# A helical minibinder against a Rikenellaceae lipoprotein

The binder covered an extended surface on its target, a Rikenellaceae lipoprotein annotated to an rSAM/lipoprotein system. That surface comprised the N-terminal segment, the leucine-rich helix following it, and a patch of loops bearing aromatic and charged side chains.

Target sequence: MKTRLLSGLLSLLGFSGIAASCNNEEYQSAGEYGTPYARFTFKGTVTDAEAHSPQEGIRVISRSAEAPELTDTVYTDRAGAYLMEFEHIFPNVEKVELRADAQERENGILFEEARHTIIITEEDYTGRGEGSSWNHGTVTKSVDFALERKK

Starting binder, a chain of four helices: SEAERLDRLAVKVLYQLADRMEGADRRMLRYFTREWEKTDDEGESALMIRNIAAVLIREGITAETILREVAKLQ

Computed backbone of the complex, before any changes:
């Protein structure tokens, strides 16, 4: 049976209003305070859409308006792979944008910028509660970029 | 039920109050309120209420404020 929100809050806040001038211990123990956190992993590959070849050294940038701490810049390796890992992130993130930058390669090929919006839902979290009741879990997303060439 | 109706109003008030906050307290208040809404478990819902109250106490929000804001929505 779900605990009633309004009556529960009024009970806890009523003690707060009475005891606030003297002692906060009851309020502290009644509202044990920590910070929810989550872990995020974004990974994938970057290829030339025409040649289907992996592209090393492509800059991939993450950004989220909701969670500035999910901002990072990484570069693809020899296999065209990138990996972004974030820890201790507040778990209210719904959108993250990834961008593979427009870049000119040593062979003269110039790629268009590519973007992808990651949508995060509650179902994406795994491992919630492991190690701590504050652990909201881990989101892992794979996003591949097939870069288009500029003329 | 009346209790369910009042709880829906309380949720609305909590989101309205959160929108007046900044930083960690805003995010925490919204998070715990949403977690209370999602759970049907007695222990989990009680924990979320305690966490909501901790944010409200930190922000100086009293039972009187909550009652007044709920009354405005009736």
């Amino acid at each position: 049976m779900k605990t009633r929100l309004l009556s529960g809050l009024l009970s806890l806040l009523g003690f707060s209003g009475i005891a606030a001038s003297c002692n906060n211990e009851e309020y502290q123990s009644a509202g044990e305070y920590g910070t929810p956190y989550a872990r995020f992993t974004f990974k994938g590959t970057v290829t030339d859409a025409e040649a289907h070849s992996p592209q090393e050294g492509i800059r991939v940038i993450s950004r989220s308006a909701e969670a500035p701490e999910l901002t990072d810049t990484v570069y693809t390796d020899r296999a065209g792979a990138y990996l972004m890992e974030f820890e201790h992130i507040f778990p209210n993130v719904e959108k993250v944008e990834l961008r593979a930058d427009a870049q000119e390669r040593e062979n003269g090929i110039l790629f268009e910028e590519a973007r992808h919006t990651i949508i995060i839902t509650e179902e994406d979290y795994t491992g919630r509660g492991e190690g701590s009741s504050w652990n909201h879990g881990t989101v892992t997303k794979s996003v591949d970029f097939a870069l288009e060439r500029k003329k | 039920s009346e209790a369910e109706r009042l709880d829906r109003l309380a949720v609305k008030v909590l989101y309205q109050l959160a929108d007046r906050m900044e930083g960690a307290d805003r995010r925490m208040l919204r998070y715990f309120t949403r977690e209370w809404e999602k759970t049907d478990d007695e222990g989990e819902s009680a924990l979320m209420i305690r966490n909501i109250a901790a944010v409200l106490i930190r922000e100086g929000i009293t039972a009187e404020t909550i009652l007044r804001e709920v009354a405005k929505l009736q």

All structures and binding effects described here came from prediction, not from laboratory measurement. Each candidate was built on the baseline, the best design up to that point, and compared with it.

## The binder's helices and the target's N-terminal segment

The first candidate, D to Q at position 7 with F to Y at position 32, came out behind in the prediction. Binder D7, in helix 1, had formed a salt bridge with target R4 and hydrogen bonds to the backbone of target L5 and L6. Binder F32, in helix 2, had rested against target P36 and W134. Glutamine removed a charge and tyrosine added a hydroxyl, but the complex could not be modelled reliably, leaving the new contacts unknown.

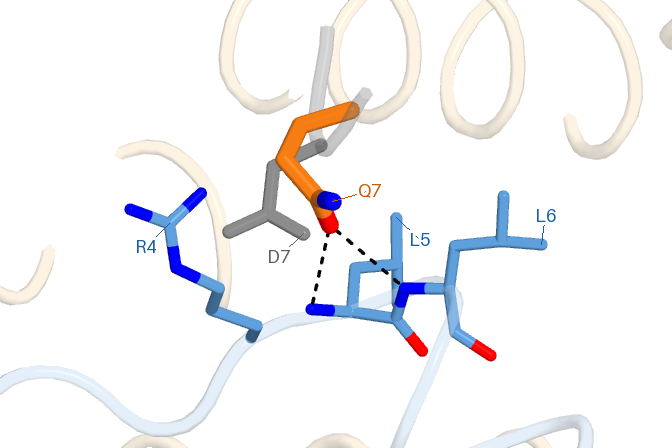
D to Q at binder position 7 near target R4, L5 and L6, with the old side chain gray, the new one orange and target residues blue. Dashes in these pictures mark polar contacts in a single prediction; some don't hold up in repeat predictions, and the text doesn't count them.

Changing A to M at position 3 and A to S at position 54 was predicted to be neutral. In helix 1, methionine lay against target R4, which alanine had only grazed. In helix 3, serine gave up alanine's contacts with target G31 and Y33 and just reached Y27. The baseline stayed.

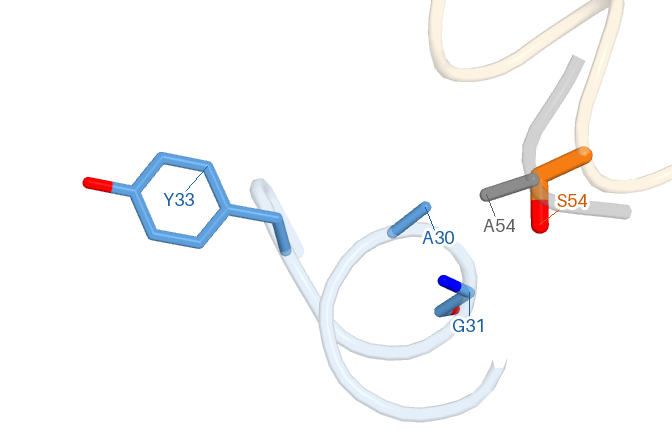
A to S at binder position 54, with target A30, G31 and Y33.

Predicted affinity was lower for D to Q at position 7 combined with L to I at position 67. Binder L67, in helix 4, had touched target L10, and again no dependable complex emerged. The recurring glutamine suggested that aspartate's charge mattered, although it was never tested alone.

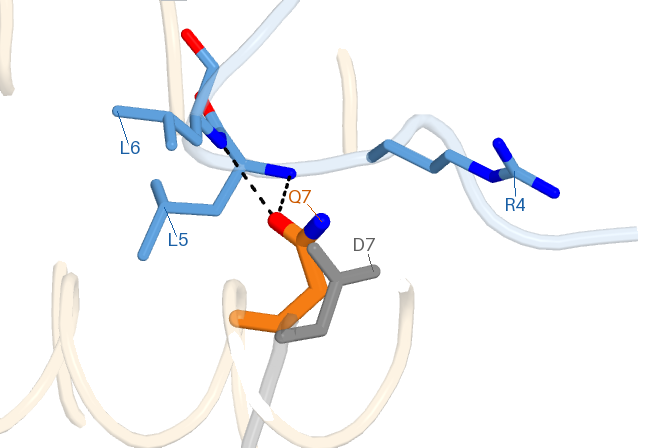
D to Q at binder position 7, with target R4, L5 and L6.

M to Q at position 28 with S to A at position 45 left predicted affinity about unchanged. In helix 2, glutamine kept methionine's contact with target F90 but lost Y33 and T35. In helix 3, alanine touched target K2 and gave up serine's hydrogen bonds to T3. New contacts elsewhere, including binder R27 with target E66, may have compensated. Neither substitution was kept.

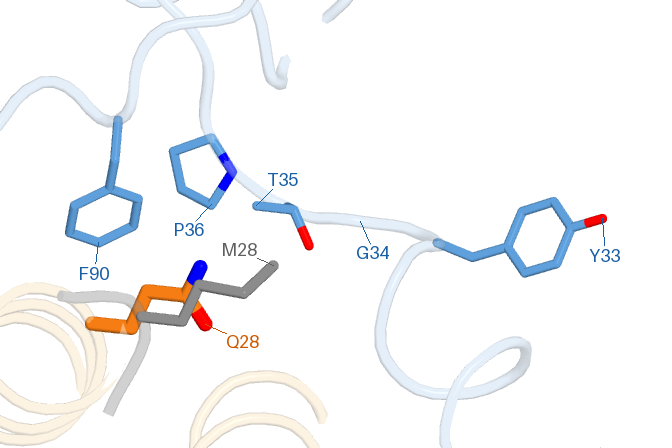
M to Q at binder position 28, with target Y33, T35, P36 and F90.

## Helix 3 and its neighbors

K to R at position 38 together with I to V at position 49 was computed to be favorable, and became the baseline. At the end of helix 2, arginine preserved lysine's salt bridge to target E122 and added close contact with it, despite approaching the positive target R128. In helix 3, the smaller valine still reached target T3, L5, G8 and L9, while binder A46 gained a backbone hydrogen bond to T3. A closer fit was plausible, but neither substitution could take sole credit.

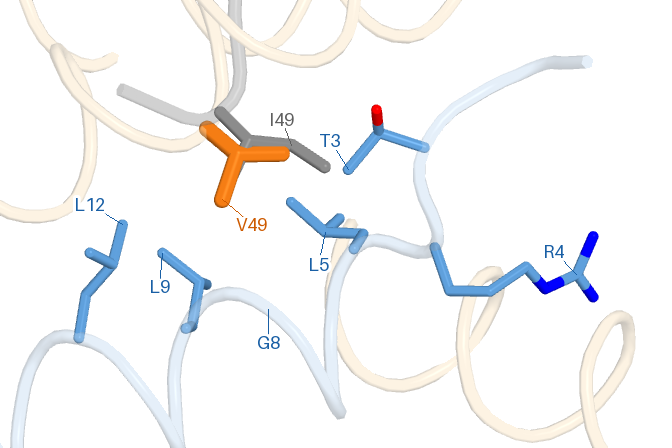
I to V at binder position 49, with target T3, L5, G8 and L9.

With R to K at position 26 and I to K at position 57, the next candidate fell behind in the prediction. Position 26, in helix 2, had no persistent target contact with either residue. Binder I57, in helix 3, had nestled against target L13 and Y27, whereas lysine merely brushed L13 and Q28. A charged side chain probably suited this hydrophobic spot poorly.

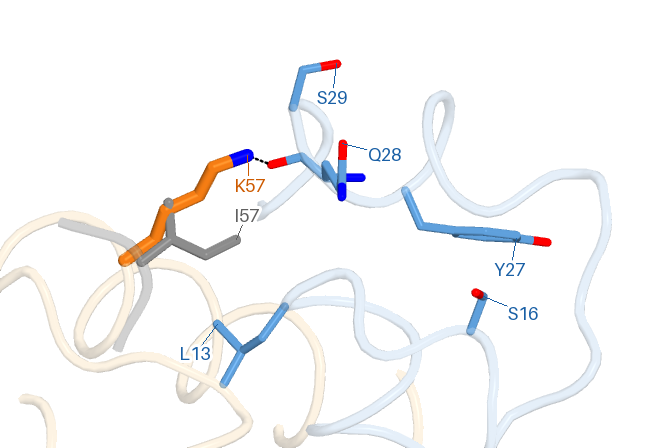
I to K at binder position 57, with target L13, Y27 and Q28.

The pairing of L to V at position 14 and E to I at position 42 was predicted to be deleterious. Binder L14, in helix 1, had reached target L5 and L9, but the shorter valine only skimmed L9. Isoleucine at the start of helix 3 extended glutamate's contact with target M1 to K2 and T3 and made backbone hydrogen bonds. Those gains may have been outweighed by looser packing against the target's helix, since binder V49 also lost L9.

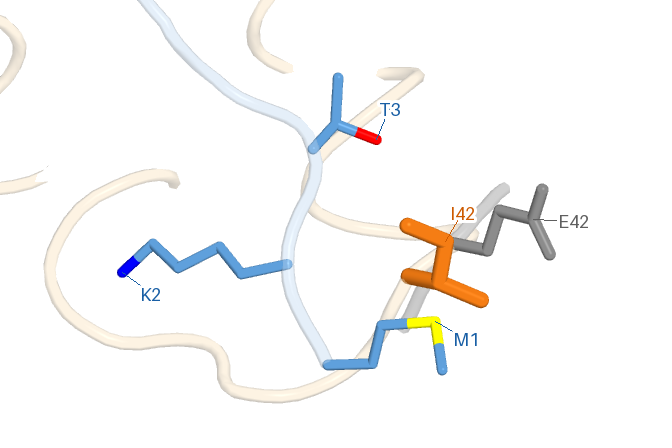
E to I at binder position 42, with target M1, K2 and T3.

## The target's loop patch and N-terminal backbone

Y to F at position 31 with R to K at position 34, both in helix 2, was computed to be unfavorable. Phenylalanine retained tyrosine's contacts with target P36, F90, P91 and H136 but, lacking a hydroxyl, lost the hydrogen bond to H136. Lysine lost arginine's faint contact with target P91 and N92. The missing hydrogen bond was the likelier cause, though not isolated.

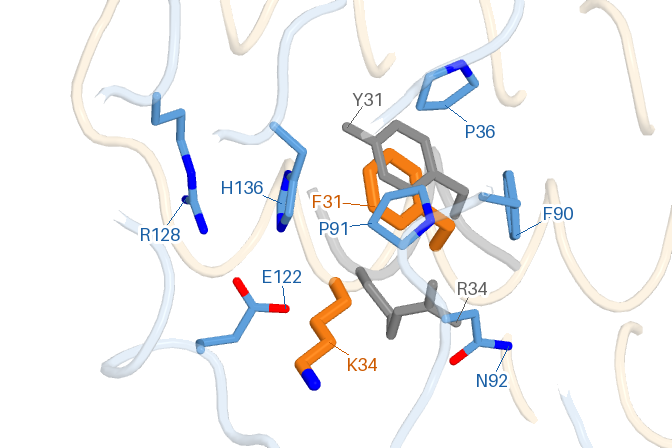
Y to F at binder position 31 and R to K at position 34, with target P36, F90, P91, N92 and H136.

Predicted affinity was far lower after D to S at position 7 and Y to E at position 31. Serine lost the salt bridge to target R4 and the hydrogen bonds to the target backbone, scarcely reaching L5. Glutamate, with no ring to lay against the loop patch, found no steady partner. The binder shifted, and its R27 and M28 left target F90, consistent with two anchors being disrupted at once.

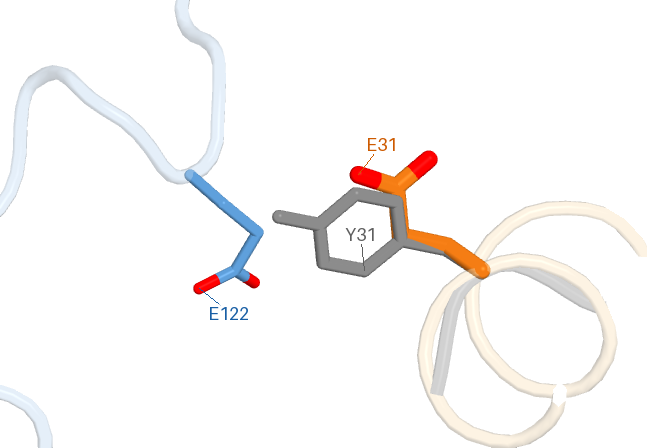
Y to E at binder position 31 near target E122, with the old binder superposed on the new pose.

D to Y at position 7 plus I to V at position 52 came out far behind in the prediction. Tyrosine lay against target K2 and reproduced none of aspartate's polar interactions. Valine, in helix 3, still touched target L9. Binder A10 and L14 both lost target L5, suggesting that the bulky, uncharged ring had unsettled helix 1.

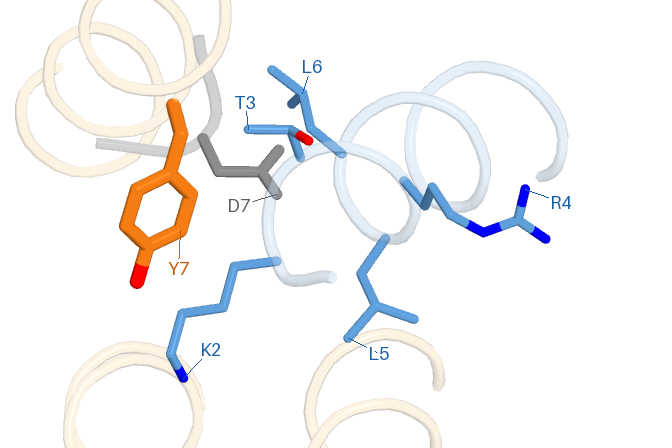
D to Y at binder position 7, with target K2, R4, L5 and L6.

For R to I at position 27 with S to G at position 45, predicted affinity was lower. Isoleucine, in helix 2, touched target F90 as arginine had. Glycine lost serine's hydrogen bonds to target T3 and most of its contact there. Because alanine had been tolerated without those bonds, glycine's missing side chain and poor helix propensity seemed better explanations, unless position 27 was responsible.

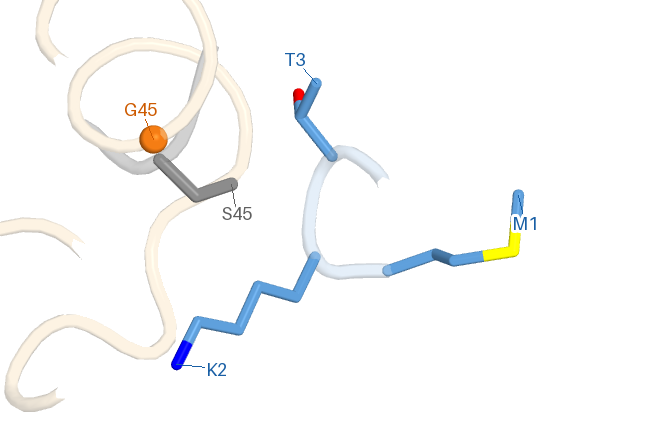
S to G at binder position 45, with target M1, K2 and T3.

## The binder's connecting loop and surrounding helices

T to I at position 39 with V to I at position 55 came out ahead in the prediction and was carried forward. Position 39, in the loop between helices 2 and 3, kept its backbone hydrogen bond to target K2, and neighboring binder D40 gained one to K2's backbone. In helix 3, isoleucine met target Y33 as valine had. A better-seated loop or fuller packing against the ring could each have contributed.

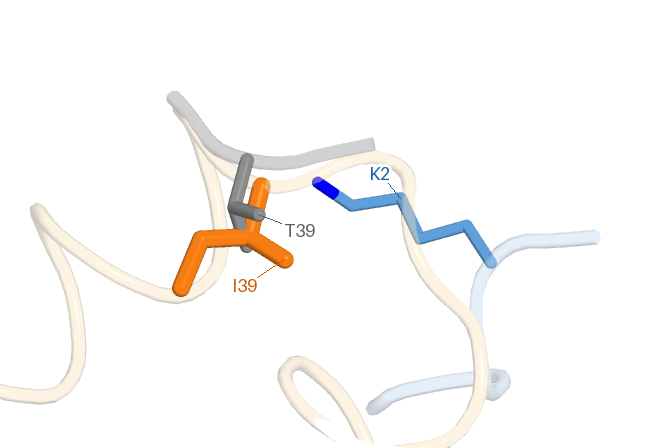
T to I at binder position 39, with target K2.

A to M at position 3 alongside R to K at position 26 was predicted to be neutral, and the baseline stood. Both alanine and methionine contacted target R4, while position 26 remained unengaged. This strengthened the inference that lysine at 57 had caused the earlier setback.

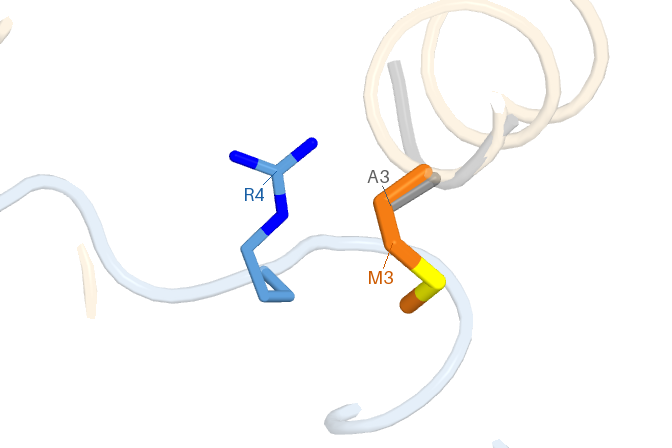
A to M at binder position 3, with target R4.

The candidate bearing Y to I at position 31 and A to H at position 63 was computed to be unfavorable. Isoleucine held none of tyrosine's contacts. Histidine, in helix 4, extended alanine's contact with target L10 to L13 and G14, but the binder shifted and its M28 lost target Y33 and P36. Hydrophobicity alone apparently could not replace tyrosine, although histidine's bulk may also have moved the binder.

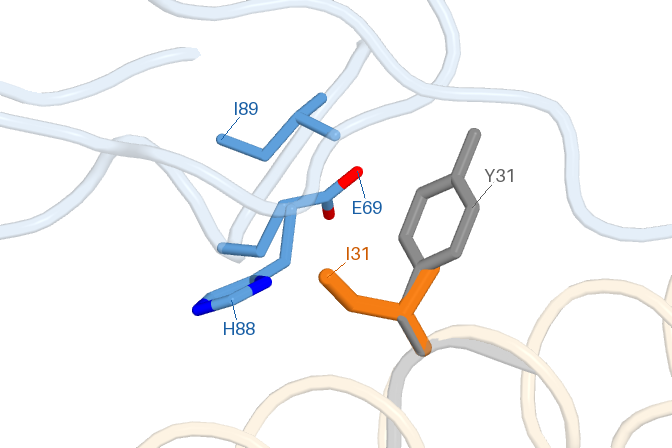
Y to I at binder position 31 near target E69, H88 and I89, with the old binder superposed on the new pose.

Predicted affinity was higher with L to Y at position 6 and A to S at position 54, making this the baseline. In helix 1, tyrosine contacted target L6 as leucine had. Serine traded alanine's contact with target Y27 for light contact with A30 and G31. Its earlier appearance in a neutral pair hinted that tyrosine's broader surface helped, but the contacts did not clearly explain the gain.

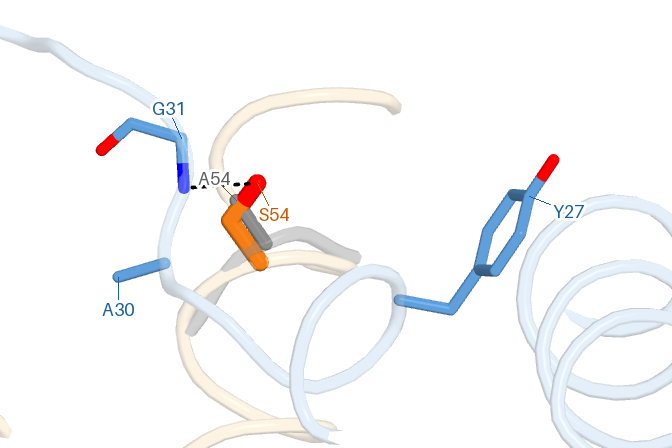
A to S at binder position 54, with target Y27, A30 and G31.

D to L at position 40 with I to L at position 57 was predicted to be strongly deleterious. Binder D40 had hydrogen-bonded to target K2 through its backbone, and I57 had fitted against target L13 and Y27. No reliable complex was obtained, so an altered loop shape or a poorer fit at 57 remained conjecture. The pair was discarded.

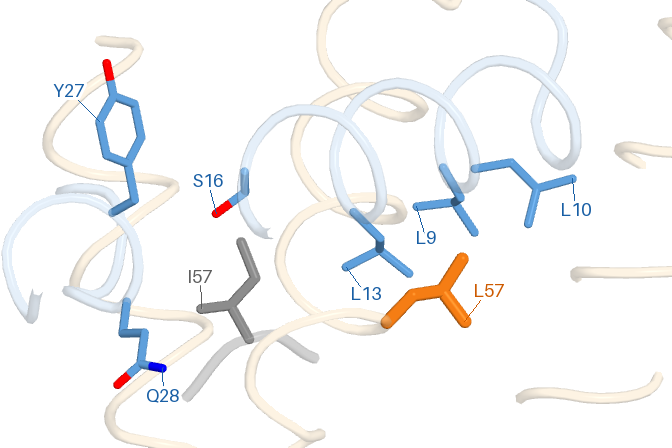
I to L at binder position 57 near target L13, S16 and Y27, with the variant superposed on the earlier design's pose.

## What this target wants from a binder

The best design carried Y6, R38, I39, V49, S54 and I55. It came out far ahead of the start in the prediction, with a confidently modelled interface.

Final sequence: SEAERYDRLAVKVLYQLADRMEGADRRMLRYFTREWERIDDEGESALMVRNIASILIREGITAETILREVAKLQ

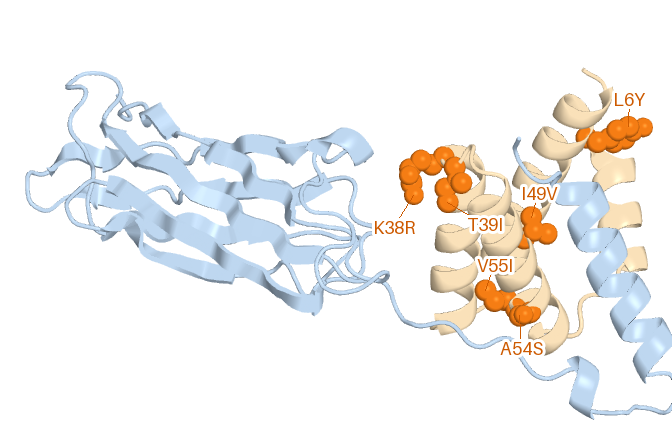
The final complex, with the target pale blue, the binder pale orange and side chains differing from the start as orange spheres.

With substitutions always paired, preferences at single positions remained inferences. The predictions favored aspartate at binder position 7, for target R4 and the adjoining backbone, and tyrosine at 31, with its ring against the loop patch and its hydroxyl at target H136. Every candidate replacing either came out behind.

Along the target's leucine-rich helix, the predictions favored hydrophobic binder residues: leucine at 14, valine at 49 and isoleucine at 57. Favorable pairs also supplied tyrosine at 6, arginine at 38 near target E122, and isoleucine at 39 and 55, while backbone hydrogen bonds joined the binder's connecting loop to target K2. Binder positions 3, 26 and 54 appeared tolerant of the substitutions tried. The changes to avoid, on these predictions, were a shorter side chain at 14, glycine at 45, a charge at 57, and leucine at both 40 and 57.